Nanobody substitutions at a helical site on hemolysin expression modulating protein

The target was hemolysin expression modulating protein, a small bacterial regulator of gene expression. The site lay mostly on its helices and extended into loops and the acidic C-terminal tail.

Target sequence: MLKSPKAESNLREVYLLKFRKCSTTETLDKVFERILDKLNDEGGAINEITSLNGAYDHRRAEIYMKKIYDKIPASVWSLIPDDI

Starting nanobody (VHH) sequence: QVQLQESGGGLVQPGGSLRLSCAASGFTLRRALMSWVRQAPGEGREWVSYIFTPDDYTYYADSVKGRFTIARDNVKNTLYLLMDSLKSDDTAVYYCARLQPEFDPSPSIEGNFVWGQGTQVTVSS

Modelled complex:
């Protein structure tokens, strides 16, 4: 029985699941800012900030592509506009 | 391919100032988590400052707060570290680093970043 690799990236995956409730970048940005404000108030460690930012970038790409990814291919990253 | 090139290091007297630059290619700084990290001889790496998009949230280590300023120029695609009131303890190699947008989990935080080659800052009388 094979365990999912995602079980070992717990914090980023927790954020990604939260972000997957958002279907527009406008809603996603608001949720991201709220979580970032909380982390800043708690003295946000770099490992928490990187997990949050990684999940945010992942979800923005999913919204643009209208597709759920476990891992976003490099070719897809080249398609994502910088200003969405 | 993502590349980062630091410049602007050098020898400076205590109390002096320097501006470090990090020219980025292969991505746009506007949407990247960017950081400056320093490593003094015989020491571990210290996360000096980082800047987030879209709101340009900034963080500074207590050791540099009030003396260093992180900034980015989206037109030139260049990240800066403005260093004032330099002390001998600031002597280090300074690295520019960009959080990669997608990775398998790394056993260390450093593995999640793309790193420049570094620029030496030496504060000595």

All structures were computer models, and every effect on binding was predicted from them, not measured. Numbering is sequential along each chain and follows no antibody scheme. Substitutions were always in the binder.

At the start, the nanobody's first binding loop, CDR1, lay against target N53, R60 and D82. CDR2 covered the hydrophobic target residues L36, I46 and I49, while CDR3 reached target R12, T50, K71 and W77.

Variant 1. F52V and T53G together greatly increased predicted affinity over the start. The phenylalanine had rested on target L36 and I49; the smaller valine kept L36 and met N53. Position 53 only grazed target F32 before and after, while binder L33 gained contact with target T50. Trimming the side chains may have let CDR2 settle better against the helices, though neither substitution was tested alone. This became the current lead.

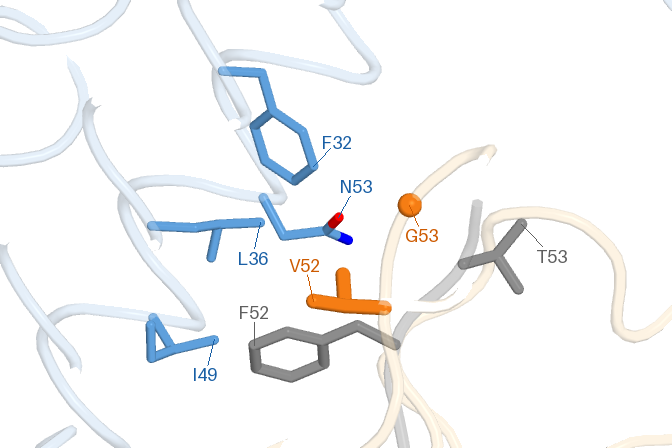
F52V and T53G near target F32, L36, I49 and N53, with old side chains gray, new ones orange and target residues blue. Dashes in these pictures mark polar contacts in a single prediction; the text follows the consensus of the predictions, so the two can differ.

Variant 2. F103W with S106G was predicted to be neutral. The phenylalanine had brushed target R12 and T50, whereas tryptophan leaned on target W77; position 106 had no lasting contact either way. Gains by binder Y57 and Y59 may have been offset by the hydrogen bonds that CDR1 lost to target D82. Neither substitution was kept.

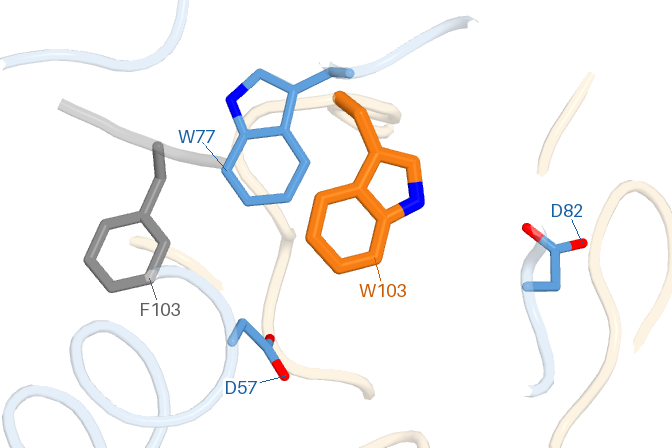
F103W near target D57, W77 and D82, with the old binder laid onto the new pose.

Variant 3. With R30G and F113I, the nanobody was much less likely to bind, by the model. Glycine gave up a faint contact with target D82 and D83, and isoleucine failed to replace the ring's packing on target T50. The binder shifted, and its T28 released target D82. Either shorter reach at 113 or a more flexible CDR1 could have contributed.

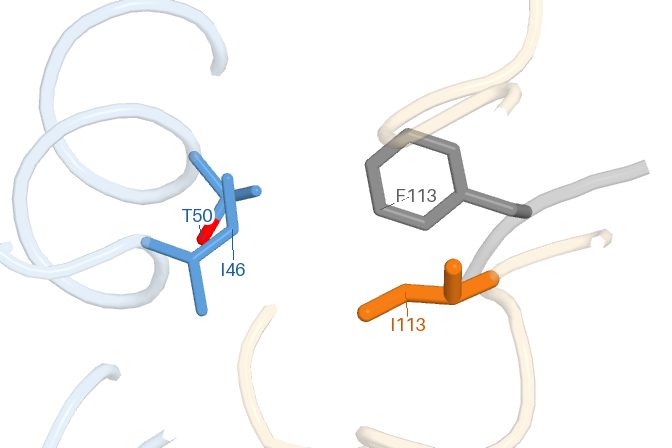
F113I beside target I46 and T50.

Variant 4. P54W and I109Y were predicted to be strongly deleterious. Proline had sat against target D29 and F32, but in a shifted pose the tryptophan lay on the target's tail, at D82 and I84. Tyrosine lost the isoleucine's contacts with target N47 and T50. One or both large rings probably did not fit the original arrangement.

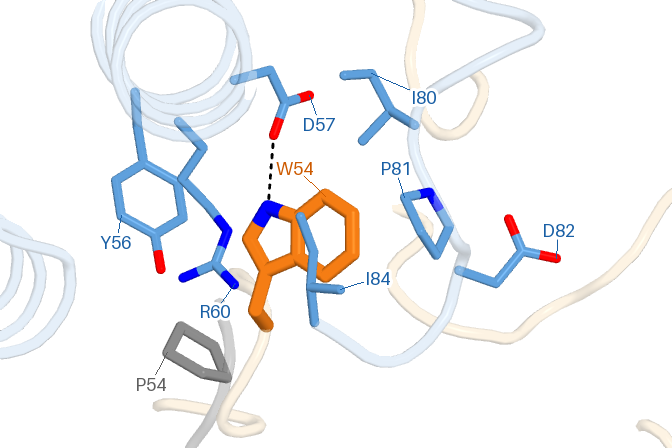
P54W with target Y56, R60, D82 and I84.

Variant 5. Combining L33R and Y50N lowered predicted affinity sharply. Leucine had touched target I49, T50 and N53, and tyrosine had covered target I46 and I49. No reliable pose emerged, so the new contacts were unknown. Placing a charge and a small amide against these isoleucines plausibly spoiled the hydrophobic packing.

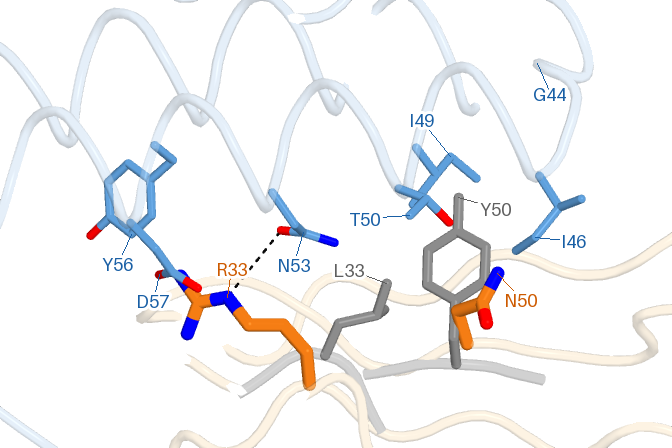
L33R and Y50N with target I46, I49, T50 and N53.

Variant 6. R31W plus P101K left predicted affinity about the same. Arginine had lain against target Y56 and the like-charged R60; tryptophan instead met target D82, D83 and I84. Where proline had made only glancing contacts, lysine rested on target W77 and formed a salt bridge with D82. Lost packing by binder V52 and P54 may have cancelled these gains, and the current lead stayed.

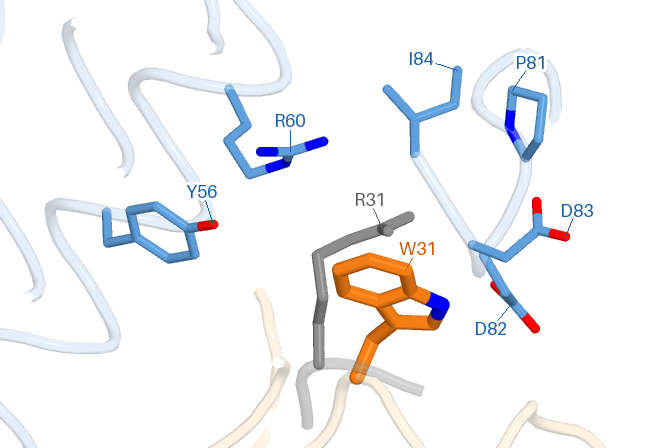
R31W among target Y56, R60, D82, D83 and I84.

Variant 7. R30S and D55G made binding about equally likely, by the model. Serine dropped the arginine's light touch on the target's tail, and glycine removed a negative charge close to target E33. Binder R31 also gained a salt bridge to target D29. These electrostatic changes looked helpful, so the contacts did not readily explain the lack of benefit. The pair was not carried forward.

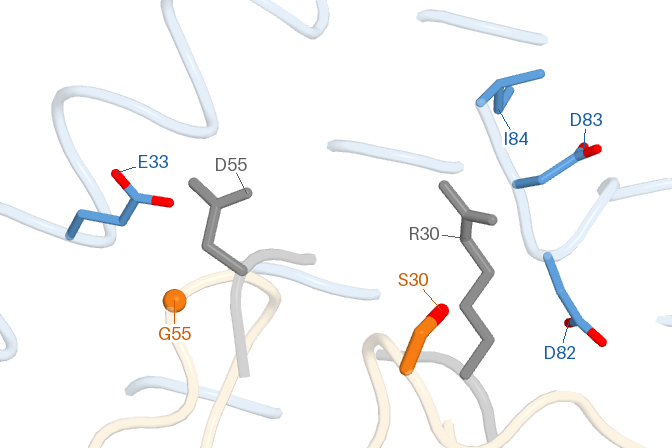
R30S and D55G with target E33, D82, D83 and I84.

Variant 8. Pairing P54W with Y59L caused a large decrease in predicted affinity. The pair removed the proline on target D29 and F32 and a tyrosine that had touched target G44 and hydrogen-bonded to the G43 backbone. The binder could not be placed with confidence. A second poor result cast suspicion on W54, although both times it had a partner substitution.

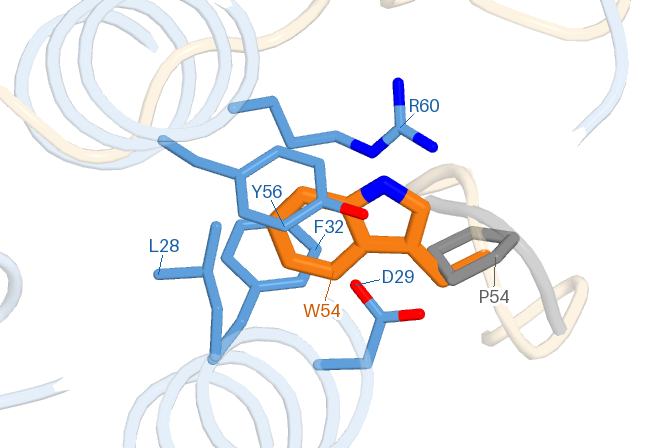
P54W near target D29, F32 and Y56, with the variant laid onto the earlier design's pose.

Variant 9. The nanobody carrying R31Y and I109H was far less likely to bind, by the model. The old residues had contacted target Y56, R60 and D82, and target N47 and T50, respectively; the new pose was too uncertain to read. Since position 31 had tolerated an aromatic ring in variant 6, losing the branched hydrophobic side chain at 109 seemed the likelier cause.

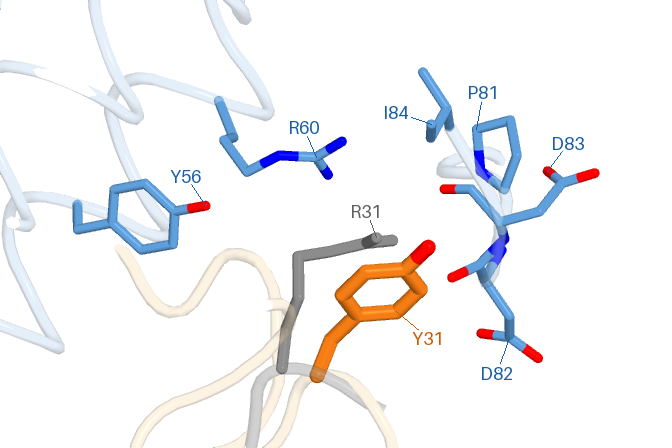
R31Y near target Y56, R60 and D82, with the variant laid onto the earlier design's pose.

Variant 10. Y50D with Y57N was predicted to be highly deleterious. Binder Y50 had covered target I46 and I49, while Y57 had lain along target L36, D37 and N40, hydrogen-bonding to the last. Modelling gave no dependable pose. Short polar side chains presumably could not bury this surface as the two rings had.

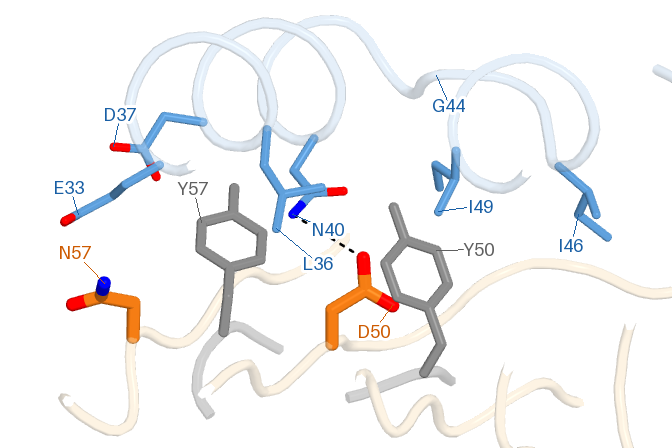
Y57N and Y50D with target L36, D37, N40, I46 and I49.

Variant 11. After P54I and F103W, predicted affinity fell steeply. Isoleucine touched target E33 in place of D29 and F32, and tryptophan again found target W77. The pose moved, breaking the hydrogen bond from binder T28 to target D82 and CDR3's contacts with target K71. Because F103W had been tolerated in variant 2, the branched nonpolar residue at 54 was the stronger suspect.

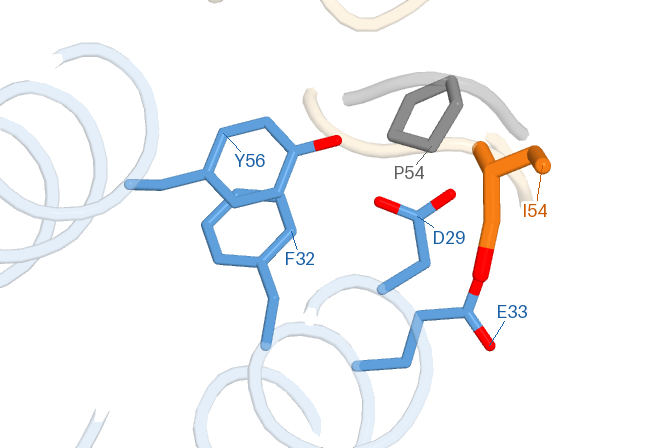
P54I beside target D29, F32, E33 and Y56.

Variant 12. R30K and Y50K made binding much less likely, by the model. K30 had no stable partner, where arginine had skimmed the target's tail. K50 still reached target I46 but lost I49, and binder L33 came off target T50. A narrow chain with a charged tip was probably a poor replacement for a broad ring on this hydrophobic patch.

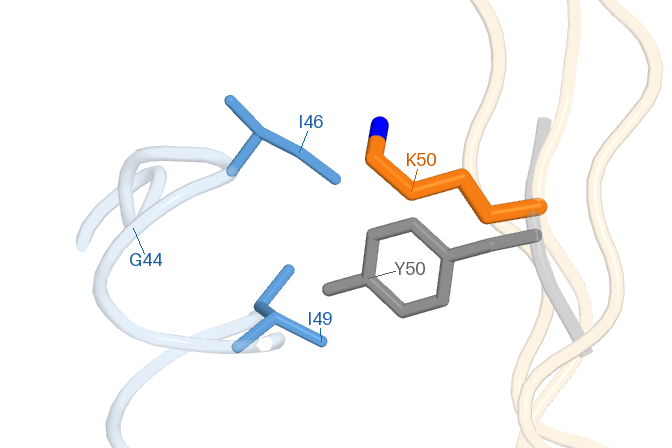
Y50K beside target G44, I46 and I49.

Variant 13. P54K together with P107V was predicted to be beneficial. Lysine exchanged the proline's packing on target D29 and F32 for a salt bridge with D29, which binder R31 joined. Valine made no steady contact, where proline had grazed target P5. Charge pairing at D29 plausibly outweighed the lost salt bridge between binder D104 and target K71, though the two substitutions were not separated. Both were carried forward in what was now the current lead.

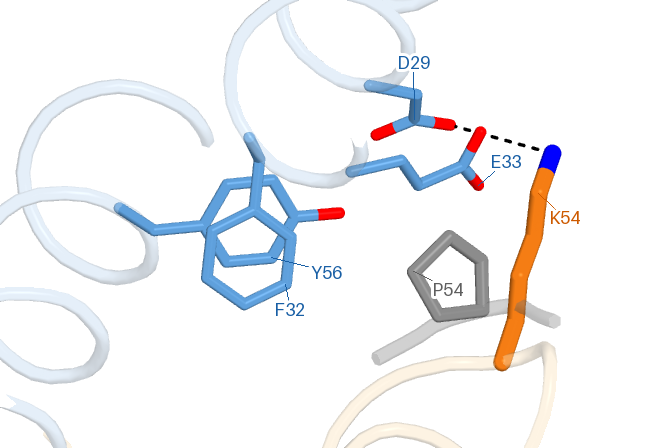
P54K beside target D29, F32, E33 and Y56.

Variant 14. Y50W and L99Y produced no clear change in predicted affinity from the current lead. Tryptophan preserved the packing on target I46 and I49 and the hydrogen bond to the G44 backbone, adding contact with A45 but losing the bond to I46. Y99 kept target T50 and traded N53 for a hydrogen bond to E8. Position 50 thus appeared to accept another aromatic ring, but the pair was not adopted.

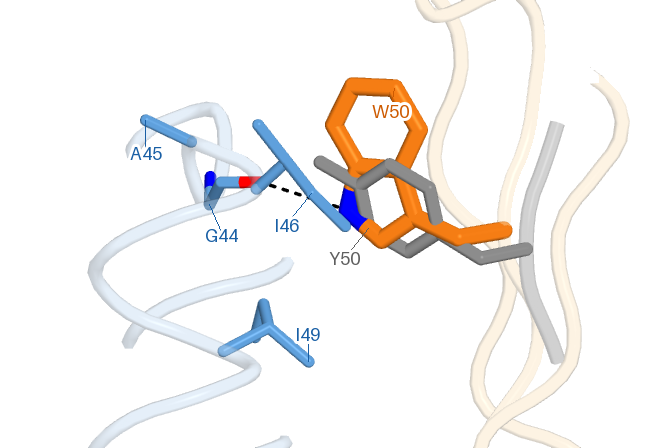
Y50W beside target G44, A45, I46 and I49.

Variant 15. With F103R and S106D, predicted affinity decreased. Phenylalanine had pressed against target R12 and T50 in the current lead, whereas arginine hardly reached R12. Position 106 stayed clear of the target. Lost packing and a positive charge beside the target's arginine offered a reasonable explanation.

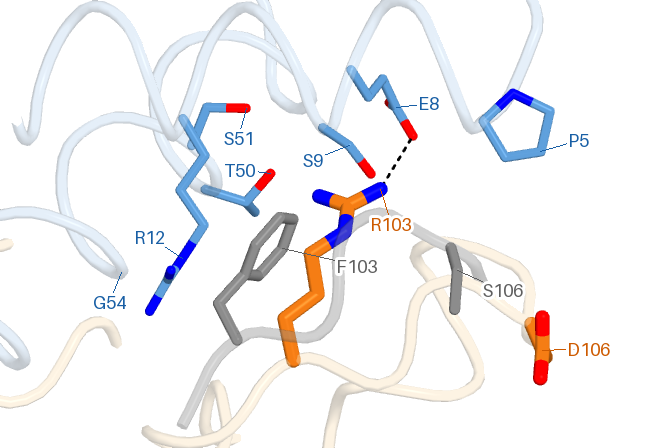
F103R and S106D with target E8, S9, R12 and T50.

Variant 16. E102S and S106E were jointly predicted to be neutral and were not kept. Serine retained contact with target W77 but lost the glutamate's salt bridge to R12, hydrogen bond to H58 and packing on K71. E106 just brushed target S9. New contacts, including a salt bridge from binder R30 to target D83, may have compensated, or E102 may have contributed less than its contacts suggested.

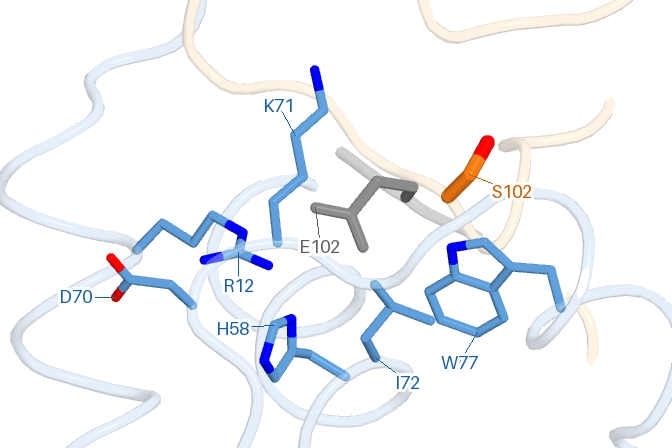
E102S among target R12, H58, K71 and W77.

Variant 17. Y57F plus F113H left the nanobody far less likely to bind, by the model. Lacking the hydroxyl, F57 lost the hydrogen bond to target D37, although it still lay on L36 and D37. Histidine scarcely touched target T50, where phenylalanine had packed. The pose shifted, and binder Y50 and Y59 lost hydrogen bonds to the target backbone. Either substitution could have been responsible, though the loss at 113 echoed variant 3.

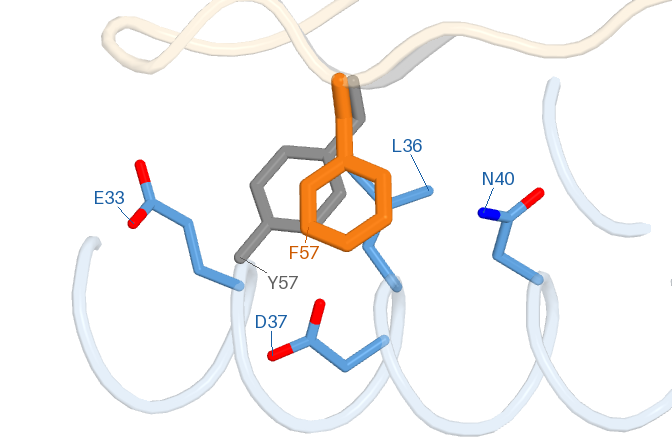
Y57F beside target E33, L36, D37 and N40.

Variant 18. V107P and I109L were predicted to be deleterious. The restored proline again grazed target P5, and the salt bridge from binder D104 to target K71 returned. Leucine kept target I46 but exchanged N47 for T50. These contacts did not clearly explain the decline; branching at 109 or loop shape at 107 may have mattered.

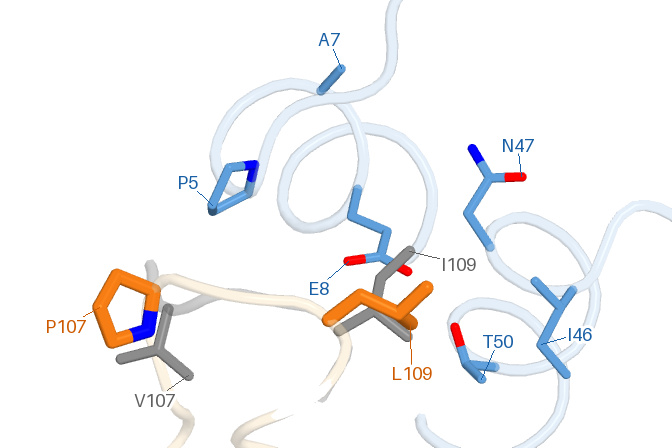
I109L and V107P with target P5, I46, N47 and T50.

The best design overall was variant 13, carrying F52V, T53G, P54K and P107V. Its predicted affinity was far higher than that of the start, and its interface was modelled with moderate confidence.

Final sequence: QVQLQESGGGLVQPGGSLRLSCAASGFTLRRALMSWVRQAPGEGREWVSYIVGKDDYTYYADSVKGRFTIARDNVKNTLYLLMDSLKSDDTAVYYCARLQPEFDPSVSIEGNFVWGQGTQVTVSS

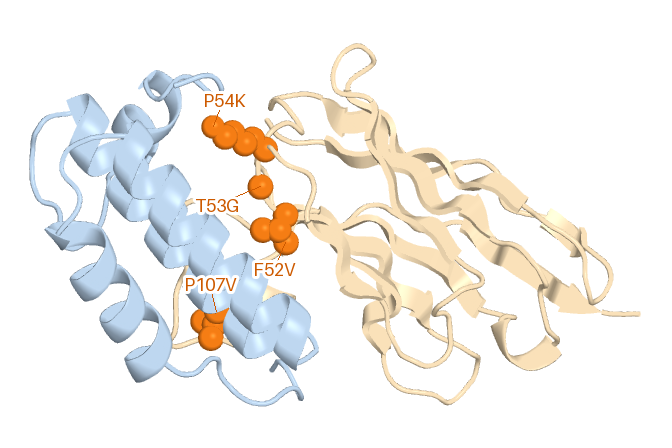
The whole final complex, with the target pale blue, the binder pale orange and side chains that differ from the start as orange spheres.

Because substitutions came in pairs, the preferences of this target remained inferences. The predictions favored hydrophobic cover over target L36, I46, I49 and T50. On the binder, that meant an aromatic ring at 50, either tyrosine or tryptophan, supported by L33, I109 and F113, with tyrosines at 57 and 59 supplying both packing and hydrogen bonds. They also favored small residues at 52 and 53, a lysine at 54 facing target D29, and an aromatic residue at 103. Binder positions 31, 55, 99, 101, 102 and 106 each tolerated at least one change.

The modelled results argued against charged or small polar residues at binder positions 33, 50 and 57, tryptophan or isoleucine at 54, and arginine at 103 near target R12. They also favored leaving I109 and F113 alone, since every variant that replaced either had lower predicted affinity.